A histidine gives this site its character: it closes the CXXCH motif through which c-type cytochromes hold their heme. The target is one such cytochrome from Sphingobacterium, or possibly a single domain of it, and the binder is an antibody Fv.

Target sequence: MTVLNVSYTNFSKALFETKCSSCHATGRSASGRWTFSGYISVKDNIAKINNAVLVTKSMPLGSSLSAKEIELLDAWIKRNSPEN

Starting design: VH: QVQLVQSGAEVKKPGASVKVSCKASGYTFTDALIHWVRQAPGQGLEWMGTINAYNGRTNYAQKFQGRVSMTRDTSTSTVYMELSSLRYEDTAVYYCARYGIWFLAPPGDTPVDGLDYWGQGTLVTVSS VL: QSVLTQPASVSGSPGQSITISCTGTSSDAENYGFISWYQQHPGKAPKLMIYEDSKRASGVSSRFSGSKSGNTASLTISGLQAEDEADYYCFSSERNGYAVFGGGTKLTVL

Modelled complex:
Amino acid sequence: MTVLNVSYTNFSKALFETKCSSCHATGRSASGRWTFSGYISVKDNIAKINNAVLVTKSMPLGSSLSAKEIELLDAWIKRNSPEN
Amino acid sequence: QVQLVQSGAEVKKPGASVKVSCKASGYTFTDALIHWVRQAPGQGLEWMGTINAYNGRTNYAQKFQGRVSMTRDTSTSTVYMELSSLRYEDTAVYYCARYGIWFLAPPGDTPVDGLDYWGQGTLVTVSS
Amino acid sequence: QSVLTQPASVSGSPGQSITISCTGTSSDAENYGFISWYQQHPGKAPKLMIYEDSKRASGVSSRFSGSKSGNTASLTISGLQAEDEADYYCFSSERNGYAVFGGGTKLTVL
């Protein structure tokens, strides 16, 4: 996938599963504020995700995004976060 | 009740270093970023950098890169800012301020993506 | 690093409304992150007034409102009172964990 065709299904789903699920999936330590449960839970909170991950860099806590992951996540959000 | 209490005023000579402390209480220390902001006499607010209290990750304004170091001690809920190679123009009031991490706040809390609590400020005077 | 430009001063009479602007160099809202606004009286630490572009901080009068359009954020104070005379700063995180304050605006109530 590229910055022109990046989607939830081809990129962001795997990114959130890898970077966010250990703490934010249902029943995990940080799931109370936001639960990662699929596209809708991400889309409904996209402004908060953008702020924490791309702007302030406050998240994720235990890992980091590569330069390519940052580029693709930024492009996906700028394309209005398409599912497909 | 959230509080940030800073160490007292300092007078330093040019070329010295200063280390200002900021002790946090009233919230879970590791659930926030701490920003350092200074204000020279008669001037505006100048952002110096931030430290993530959870993992110790820092980001410094380009102007201070190489002269500033921010650390934290989770056992005492304290953040430190050290500025080295002091110059006369480093004379300022230095503030610490909290920026909450939204994703870590409990569901019943009202987290704020902003600098919601500030320390009282620490005057650092650089003079010969 | 980006610059947030504010007017050096604004003034108004008691009871009037005034608006303080904060203009960034980027046209992309994601490059700003959230805008927040701070009031500072002489000799005191700044106080958070508005966060996330338009949300009022706890205990802040409904006379204060914030908005953002494109690369310009605005703080509007209605029903001006003498106690509103202070310095006002906008603040934004830039991408990659950096941040910036605007240059500040001195509000005088005449």
């Amino acid at each position: 996938m590229t910055v022109l065709n990046v989607s939830y299904t081809n990129f962001s789903k795997a990114l959130f599963e890898t970077k966010c699920s250990s703490c934010h999936a249902t029943g995990r330590s940080a799931s109370g504020r936001w639960t990662f449960s699929g596209y809708i839970s991400v889309k409904d909170n996209i402004a908060k995700i953008n702020n924490a991950v791309l702007v302030t860099k406050s998240m994720p806590l235990g890992s980091s995004l590569s330069a390519k992951e940052i580029e693709l996540l930024d492009a996906w959000i700028k394309r209005n976060s398409p599912e497909n | 009740q959230v509080q940030l209490v800073q160490s007292g005023a300092e007078v330093k000579k040019p070329g010295a270093s200063v280390k200002v402390s900021c002790k946090a209480s009233g919230y879970t220390f590791t659930d926030a970023l701490i920003h350092w902001v200074r204000q020279a006499p008669g001037q505006g607010l100048e952002w110096m950098g931030t430290i993530n209290a959870y993992n110790g990750r820092t980001n410094y304004a380009q102007k201070f890169q190489g002269r500033v170091s921010m650390t934290r001690d989770t056992s005492t809920s304290t953040v430190y800012m050290e500025l080295s190679s002091l110059r006369y123009e480093d004379t300022a009031v230095y503030y610490c301020a909290r920026y909450g991490i939204w994703f870590l706040a409990p569901p019943g809390d009202t987290p704020v993506d902003g600098l919601d609590y500030w320390g009282q400020g620490t005057l650092v005077t650089v003079s010969s | 690093q980006s610059v947030l430009t504010q007017p050096a001063s604004v003034s108004g009479s008691p009871g009037q409304s005034i608006t303080i602007s904060c203009t960034g160099t980027s046209s992309d809202a994601e490059n700003y992150g959230f805008i927040s606004w701070y009031q500072q009286h002489p000799g005191k630490a700044p106080k958070l007034m508005i966060y996330e572009d338009s949300k009022r901080a706890s205990g802040v009068s409904s006379r204060f409102s914030g908005s953002k359009s494109g690369n310009t954020a605005s703080l509007t104070i209605s029903g001006l009172q003498a106690e509103d005379e202070a310095d006002y700063y906008c603040f934004s995180s830039e991408r990659n964990g950096y941040a910036v304050f605007g240059g500040g605006t001195k509000l005088t109530v005449l």

The structures here are computed, and so is every verdict on whether a change strengthens, weakens or maintains binding; nothing is measured. Residues are numbered sequentially along each chain. Binder residues carry the prefix VH or VL, and unprefixed residues belong to the target. Each trial is made on, and compared with, the best design so far, called the working design.

At the start, CDR-H3 places VH F103 against the motif histidine, H24. The VL loops face the helical stretch from A47 to T56, along with D74 and K78, while CDR-H2 meets the loop around L61.

## Trial 1: VL F34E/E52Q

With VL F34E/E52Q, the Fv is predicted to bind worse. In the working design, VL F34 of CDR-L1 lies against A47 and N51, and VL E52 of CDR-L2 forms a salt bridge with K48. The variant cannot be placed on the target with confidence, so its contacts are unknown. Replacing a ring with a carboxylate could cost packing, and replacing an acid with an amide gives up a charge pair. Either might explain the result, and neither change is kept.

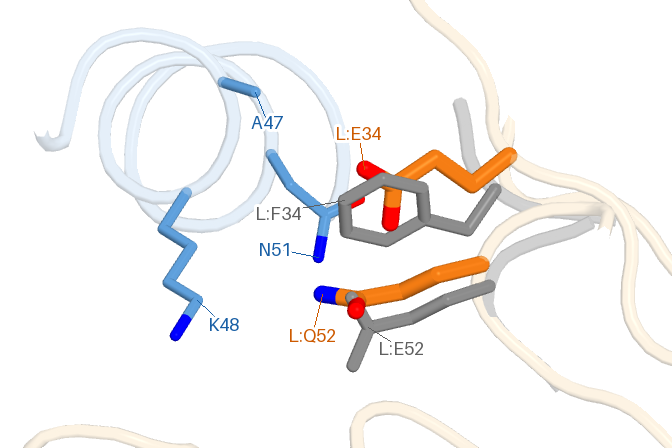
VL F34E/E52Q beside A47, K48 and N51, with old side chains in gray, new ones in orange and target residues in blue. Throughout, dashed lines are the polar contacts of just the one model drawn; the text counts only contacts that most of the models share.

## Trial 2: VL Y32P/R95L

VL Y32P/R95L underperforms in silico. VL Y32 of CDR-L1 only grazes V55, but VL R95 of CDR-L3 hydrogen-bonds to N50, rests on L54 and pairs with D74, despite the nearby positive charge of K78. No reliable arrangement emerges for the variant. Leucine cannot make arginine's polar interactions, and proline may distort CDR-L1, so the working design stands.

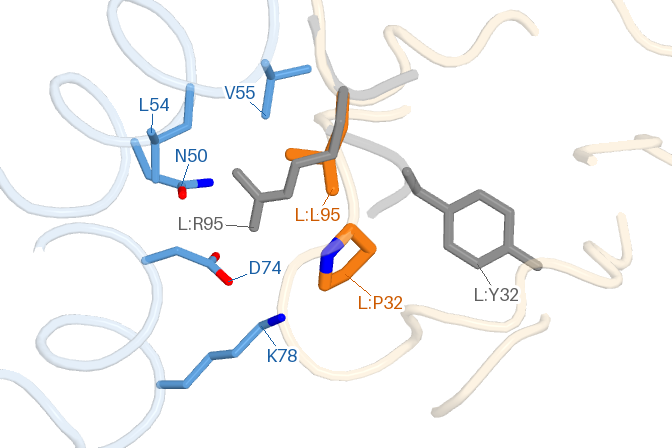
VL Y32P/R95L, shown with N50, L54, V55, D74 and K78.

## Trial 3: VH D109N and VL S93G

Predicted affinity is higher with VH D109N and VL S93G. Position VH 109 in CDR-H3 loses its backbone hydrogen bond to R33, as does VH P106. In CDR-L3, serine lightly brushes V55 and T56, and glycine only V55. The gains lie elsewhere: VL D28 packs against K78, VL N31 hydrogen-bonds to it, and VL F34 reaches K48. Removing the serine side chain may let the VL loops settle closer, although the two changes cannot be credited separately. Both enter the working design.

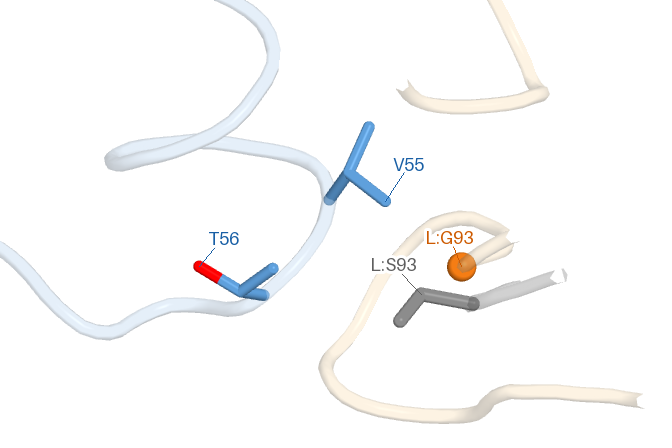
VL S93G next to V55 and T56.

## Trial 4: VH L104P and VL G97S

The pair VH L104P and VL G97S lowers predicted affinity. VH L104 in CDR-H3 covers M59 and L61, whereas proline meets S29. VL G97 in CDR-L3 makes a backbone-to-backbone hydrogen bond with V55, which serine fails to hold. The Fv shifts, with VH W102 leaving W34 and K48, and VH F103 leaving H24. New contacts from VH F103 to L61 and VH D113 to R33 apparently do not make up for this, and the variant is dropped.

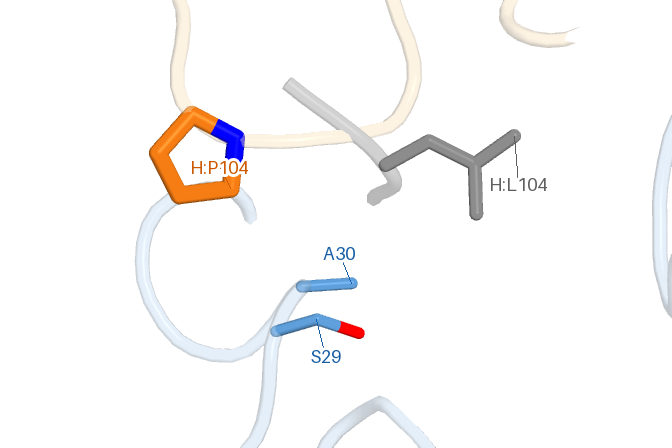
VH L104P near S29 and A30, with the old binder superimposed on the new pose.

## Trial 5: VH R57V and VL G93I

Combining VH R57V with VL G93I gives a design predicted to bind worse. VH R57 in CDR-H2 skims P60, and valine makes no lasting contact. Isoleucine at VL 93 does pack against V55, and VH L33 gains T56. However, the hydrogen bond from VH N55 to the L61 backbone disappears, along with that from the VL F34 backbone to N51. A branched side chain at VL 93 may wedge the surfaces apart, which would fit the earlier result with glycine. Neither change is retained.

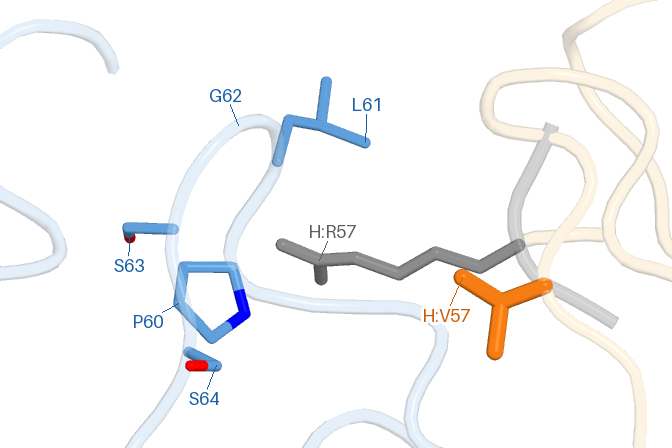
VH R57V beside the target loop from P60 to S64.

## Trial 6: VH Y99F/T110V

VH Y99F/T110V, which takes the hydroxyl from each of these CDR-H3 positions, underperforms in silico. In the working design, VH Y99 hydrogen-bonds to N51 and VH T110 to R33. Phenylalanine and valine preserve the packing against T56 and R33, respectively, but cannot form those bonds. Shape alone therefore seems insufficient at one or both positions, and the hydroxyls stay.

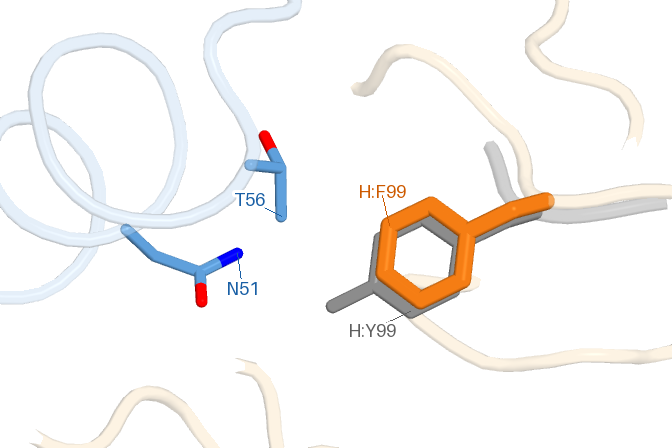
VH Y99F with N51 and T56.

## Trial 7: VH W102E and VL G33Q

Predicted affinity is lower for VH W102E with VL G33Q. The indole of VH W102 spans R33, W34 and K48. Glutamate gains a salt bridge to K48 but gives up R33 and W34. Glutamine at VL 33 in CDR-L1 remains as peripheral as glycine, while VH I101 loses M59 and VL N31 loses K78. An exposed charge pair is probably a poor exchange for a broad aromatic surface, and the pair is set aside.

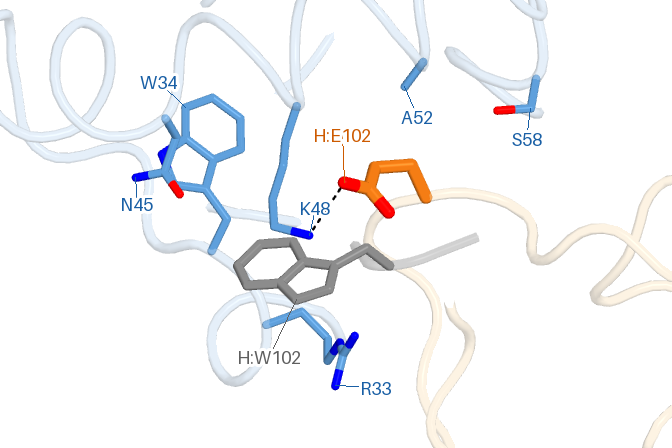
VH W102E among R33, W34, N45, K48, A52 and S58.

## Trial 8: VH P107H and VL G97P

With VH P107H and VL G97P, the Fv is predicted to bind far worse. VH P107 in CDR-H3 has no persistent target contact in the working design, whereas VL G97 bonds to the V55 backbone. The variant's placement is too uncertain to interpret. Proline lacks an amide hydrogen and cannot adopt many glycine conformations, which makes VL G97P the likelier cause. Both changes are discarded.

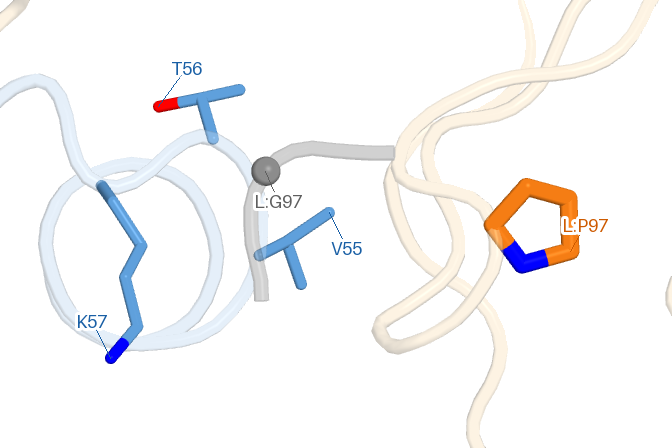
VL G97P near V55, T56 and K57, with the variant overlaid on the earlier design's pose.

## Trial 9: VL D28Y/N31Y

VL D28Y/N31Y leaves predicted affinity about the same. In CDR-L1, VL D28 forms a salt bridge with K78 and VL N31 hydrogen-bonds to it, but neither tyrosine engages the target steadily. VL F34 also loses some contact, while VH P106 regains its backbone bond to R33. The interactions with K78 seem dispensable, perhaps because water solvates these groups about as well as they satisfy each other. The working design is unchanged.

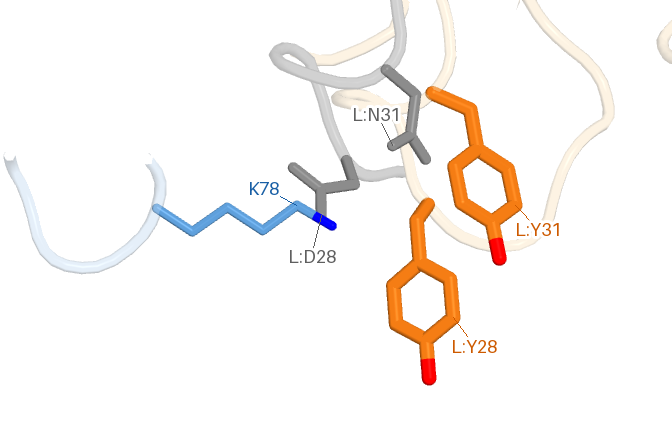
VL D28Y/N31Y alongside K78.

## Trial 10: VH N52H and VL E94F

The variant carrying VH N52H and VL E94F outperforms the working design in silico. Asparagine at VH 52 in CDR-H2 lies at the limit of contact with S58 and L61. Histidine packs against S58 and hydrogen-bonds to its backbone, combining a flat ring with polar nitrogens. Phenylalanine at VL 94 in CDR-L3 only grazes V55, as glutamate does. The contacts point to the histidine, but a contribution from VL E94F cannot be excluded. Both are carried forward.

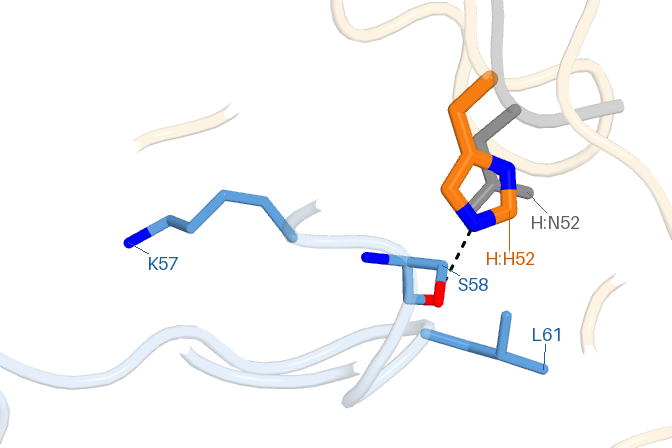
VH N52H with K57, S58 and L61.

## Trial 11: VH Y54I/R57I

Predicted affinity falls with VH Y54I/R57I, both in CDR-H2. Isoleucine at VH 54 keeps tyrosine's contact with L61 and adds G62. VH R57 by now hydrogen-bonds to the S63 backbone, which its replacement does not reach. VH H52 lets go of S58, and VH N55 of L61. As in trial 5, losing the arginine accompanies a looser hold on this loop, suggesting that the exposed backbone needs polar partners. The variant is not adopted.

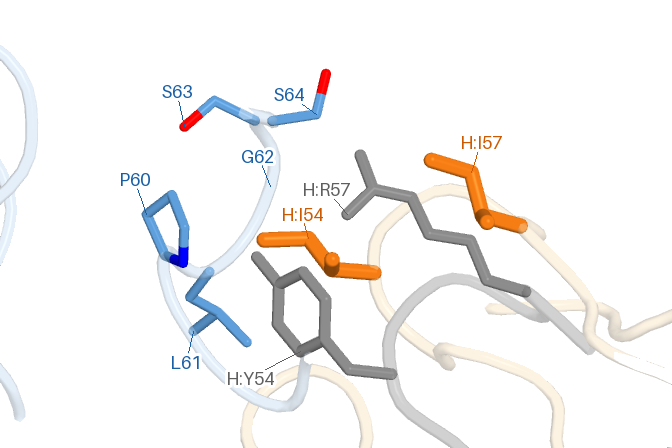
VH Y54I/R57I facing the target loop from P60 to S64.

## Trial 12: VH I101F and VL N96Y

VH I101F together with VL N96Y is predicted to bind better. Phenylalanine in CDR-H3 retains isoleucine's contacts with S58 and M59 and extends to L61. In CDR-L3, tyrosine trades asparagine's backbone bond with L54 for packing against L54 and I70 and a hydrogen bond to D74. That nonpolar patch with an acidic edge suits a ring tipped with a hydroxyl. Either aromatic, or both, may supply the gain, which comes despite VH W102 losing W34. Both join the working design.

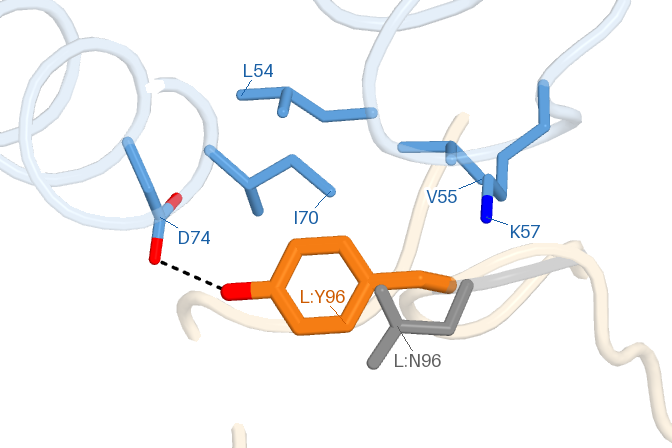
VL N96Y surrounded by L54, V55, K57, I70 and D74.

## Trial 13: VH T110W and VL R95L

Predicted affinity is far lower with VH T110W and VL R95L. Tryptophan rests against R33, as threonine does. Leucine keeps arginine's packing on L54 and V55 but forfeits the hydrogen bond to N50 and the salt bridge to D74, and VL Y96 slips off L54. Together with trial 2, this suggests that the guanidinium is worth more than any relief of repulsion from K78, though VL R95L is never tested alone. The working design is kept.

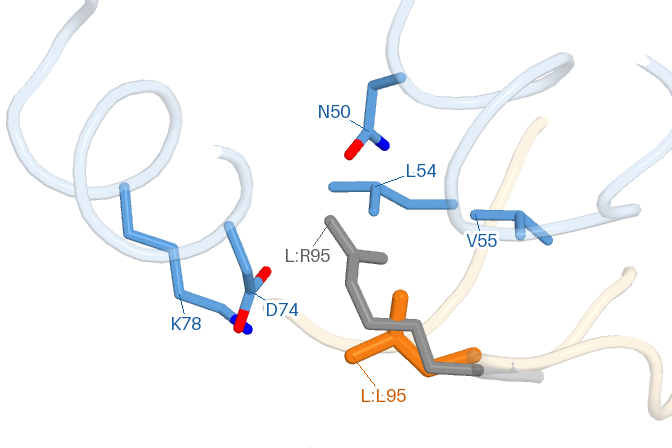
VL R95L with N50, L54, V55, D74 and K78.

## Trial 14: VL I35V/Y96D

In silico, VL I35V/Y96D underperforms. Neither residue at VL 35 in CDR-L1 holds a target contact. Aspartate at VL 96 restores the backbone bond with L54 and forms a salt bridge with K57, but abandons the packing on L54 and I70 and the bond to D74. Even with VL D28 pairing with K78 again, the added charge pairs seem not to replace the ring. VL I35 and VL Y96 remain.

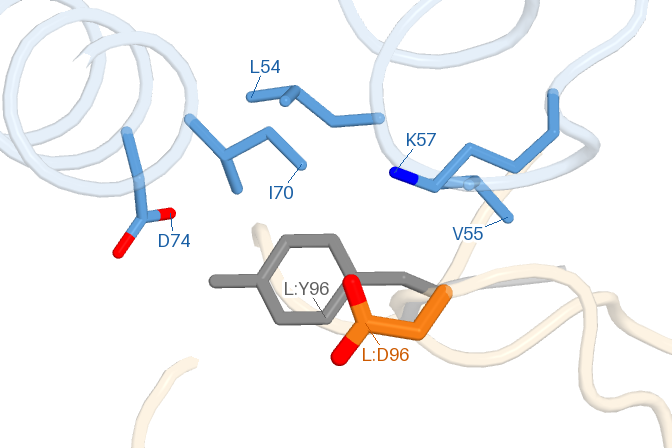
VL Y96D amid L54, V55, K57, I70 and D74.

## Trial 15: VH F103Y/D113P

VH F103Y/D113P, both in CDR-H3, is predicted to bind worse. VH F103 occupies a pocket lined by H24, W34, K48, I49, A52 and M59. Tyrosine leaves that pocket to pack against and hydrogen-bond with R33, possibly because its hydroxyl is poorly accommodated inside. Proline at VH 113 removes a salt bridge to K48 and a hydrogen bond to N51, and VH L104 loses M59. Either change could be costly, and neither is kept.

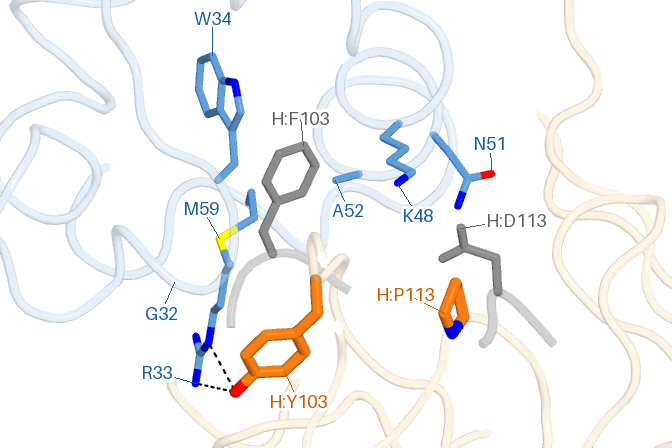
VH F103Y/D113P, shown with R33, W34, K48, N51, A52 and M59.

## Trial 16: VH Y54V and VL G97L

VH Y54V with VL G97L underperforms by a wide margin in silico. The changes fall on the ring that covers L61 and the glycine that bonds to V55, and no trustworthy model of the complex results. Serine, proline and leucine at VL 97 all accompany lower predicted affinity, suggesting that this turn needs glycine's small size or flexibility. Valine may also cover L61 poorly. The variant is rejected.

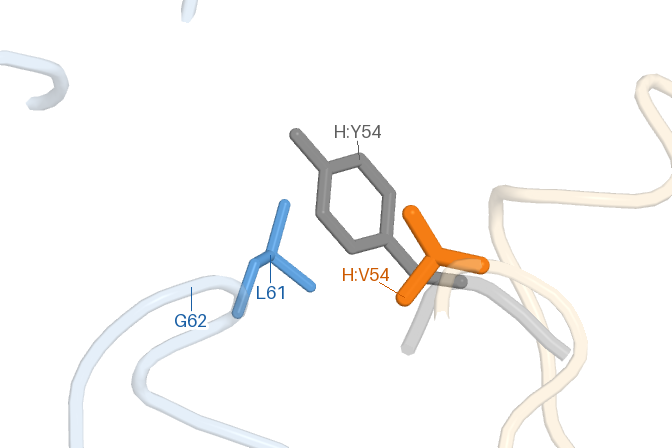
VH Y54V near L61 and G62, with the variant overlaid on the earlier design's pose.

## What the target asks of a binder

The best design is that of trial 12, carrying VH N52H/I101F/D109N and VL S93G/E94F/N96Y. It is predicted to bind far better than the starting design, with a confidently modelled interface.

Final design: VH: QVQLVQSGAEVKKPGASVKVSCKASGYTFTDALIHWVRQAPGQGLEWMGTIHAYNGRTNYAQKFQGRVSMTRDTSTSTVYMELSSLRYEDTAVYYCARYGFWFLAPPGNTPVDGLDYWGQGTLVTVSS VL: QSVLTQPASVSGSPGQSITISCTGTSSDAENYGFISWYQQHPGKAPKLMIYEDSKRASGVSSRFSGSKSGNTASLTISGLQAEDEADYYCFSGFRYGYAVFGGGTKLTVL

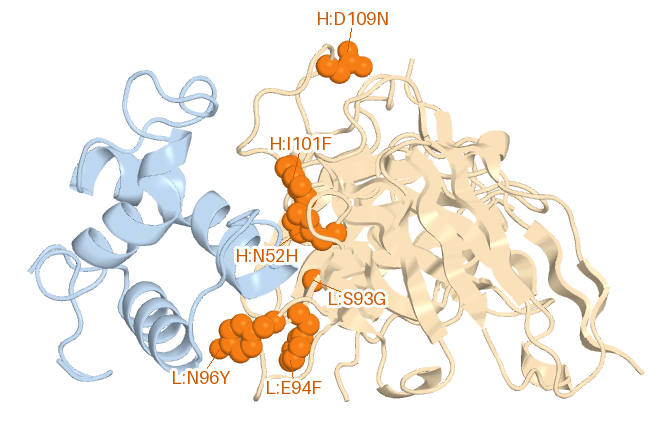
The whole final complex, with the target in pale blue, the binder in pale orange and side chains that differ from the start as orange spheres.

Because every trial pairs its changes, preferences at single positions are inferences. The predictions favor an aromatic and nonpolar CDR-H3: VH F103 in the pocket by H24, VH W102 across R33 and K48, and VH F101 and VH L104 over M59 and L61. Around this core they favor polar partners, with VH E52's counterpart roles divided between the chains: VL E52 and VH D113 pair with K48, and the VH Y99 hydroxyl meets N51. The loop from S58 to S63 is best matched by hydrogen bonds from VH H52, VH N55 and VH R57, with VH Y54 against L61.

In CDR-L3, the predictions favor VL R95 for N50 and D74, VL Y96 for L54, I70 and D74, and glycine at VL 93 and VL 97 beside V55. The CDR-L1 contacts with K78 appear optional. The predictions disfavor adding side chains at those glycines, trading interface aromatics for acids, putting a hydroxyl on VH F103, and replacing hydrogen-bonding side chains with purely nonpolar ones.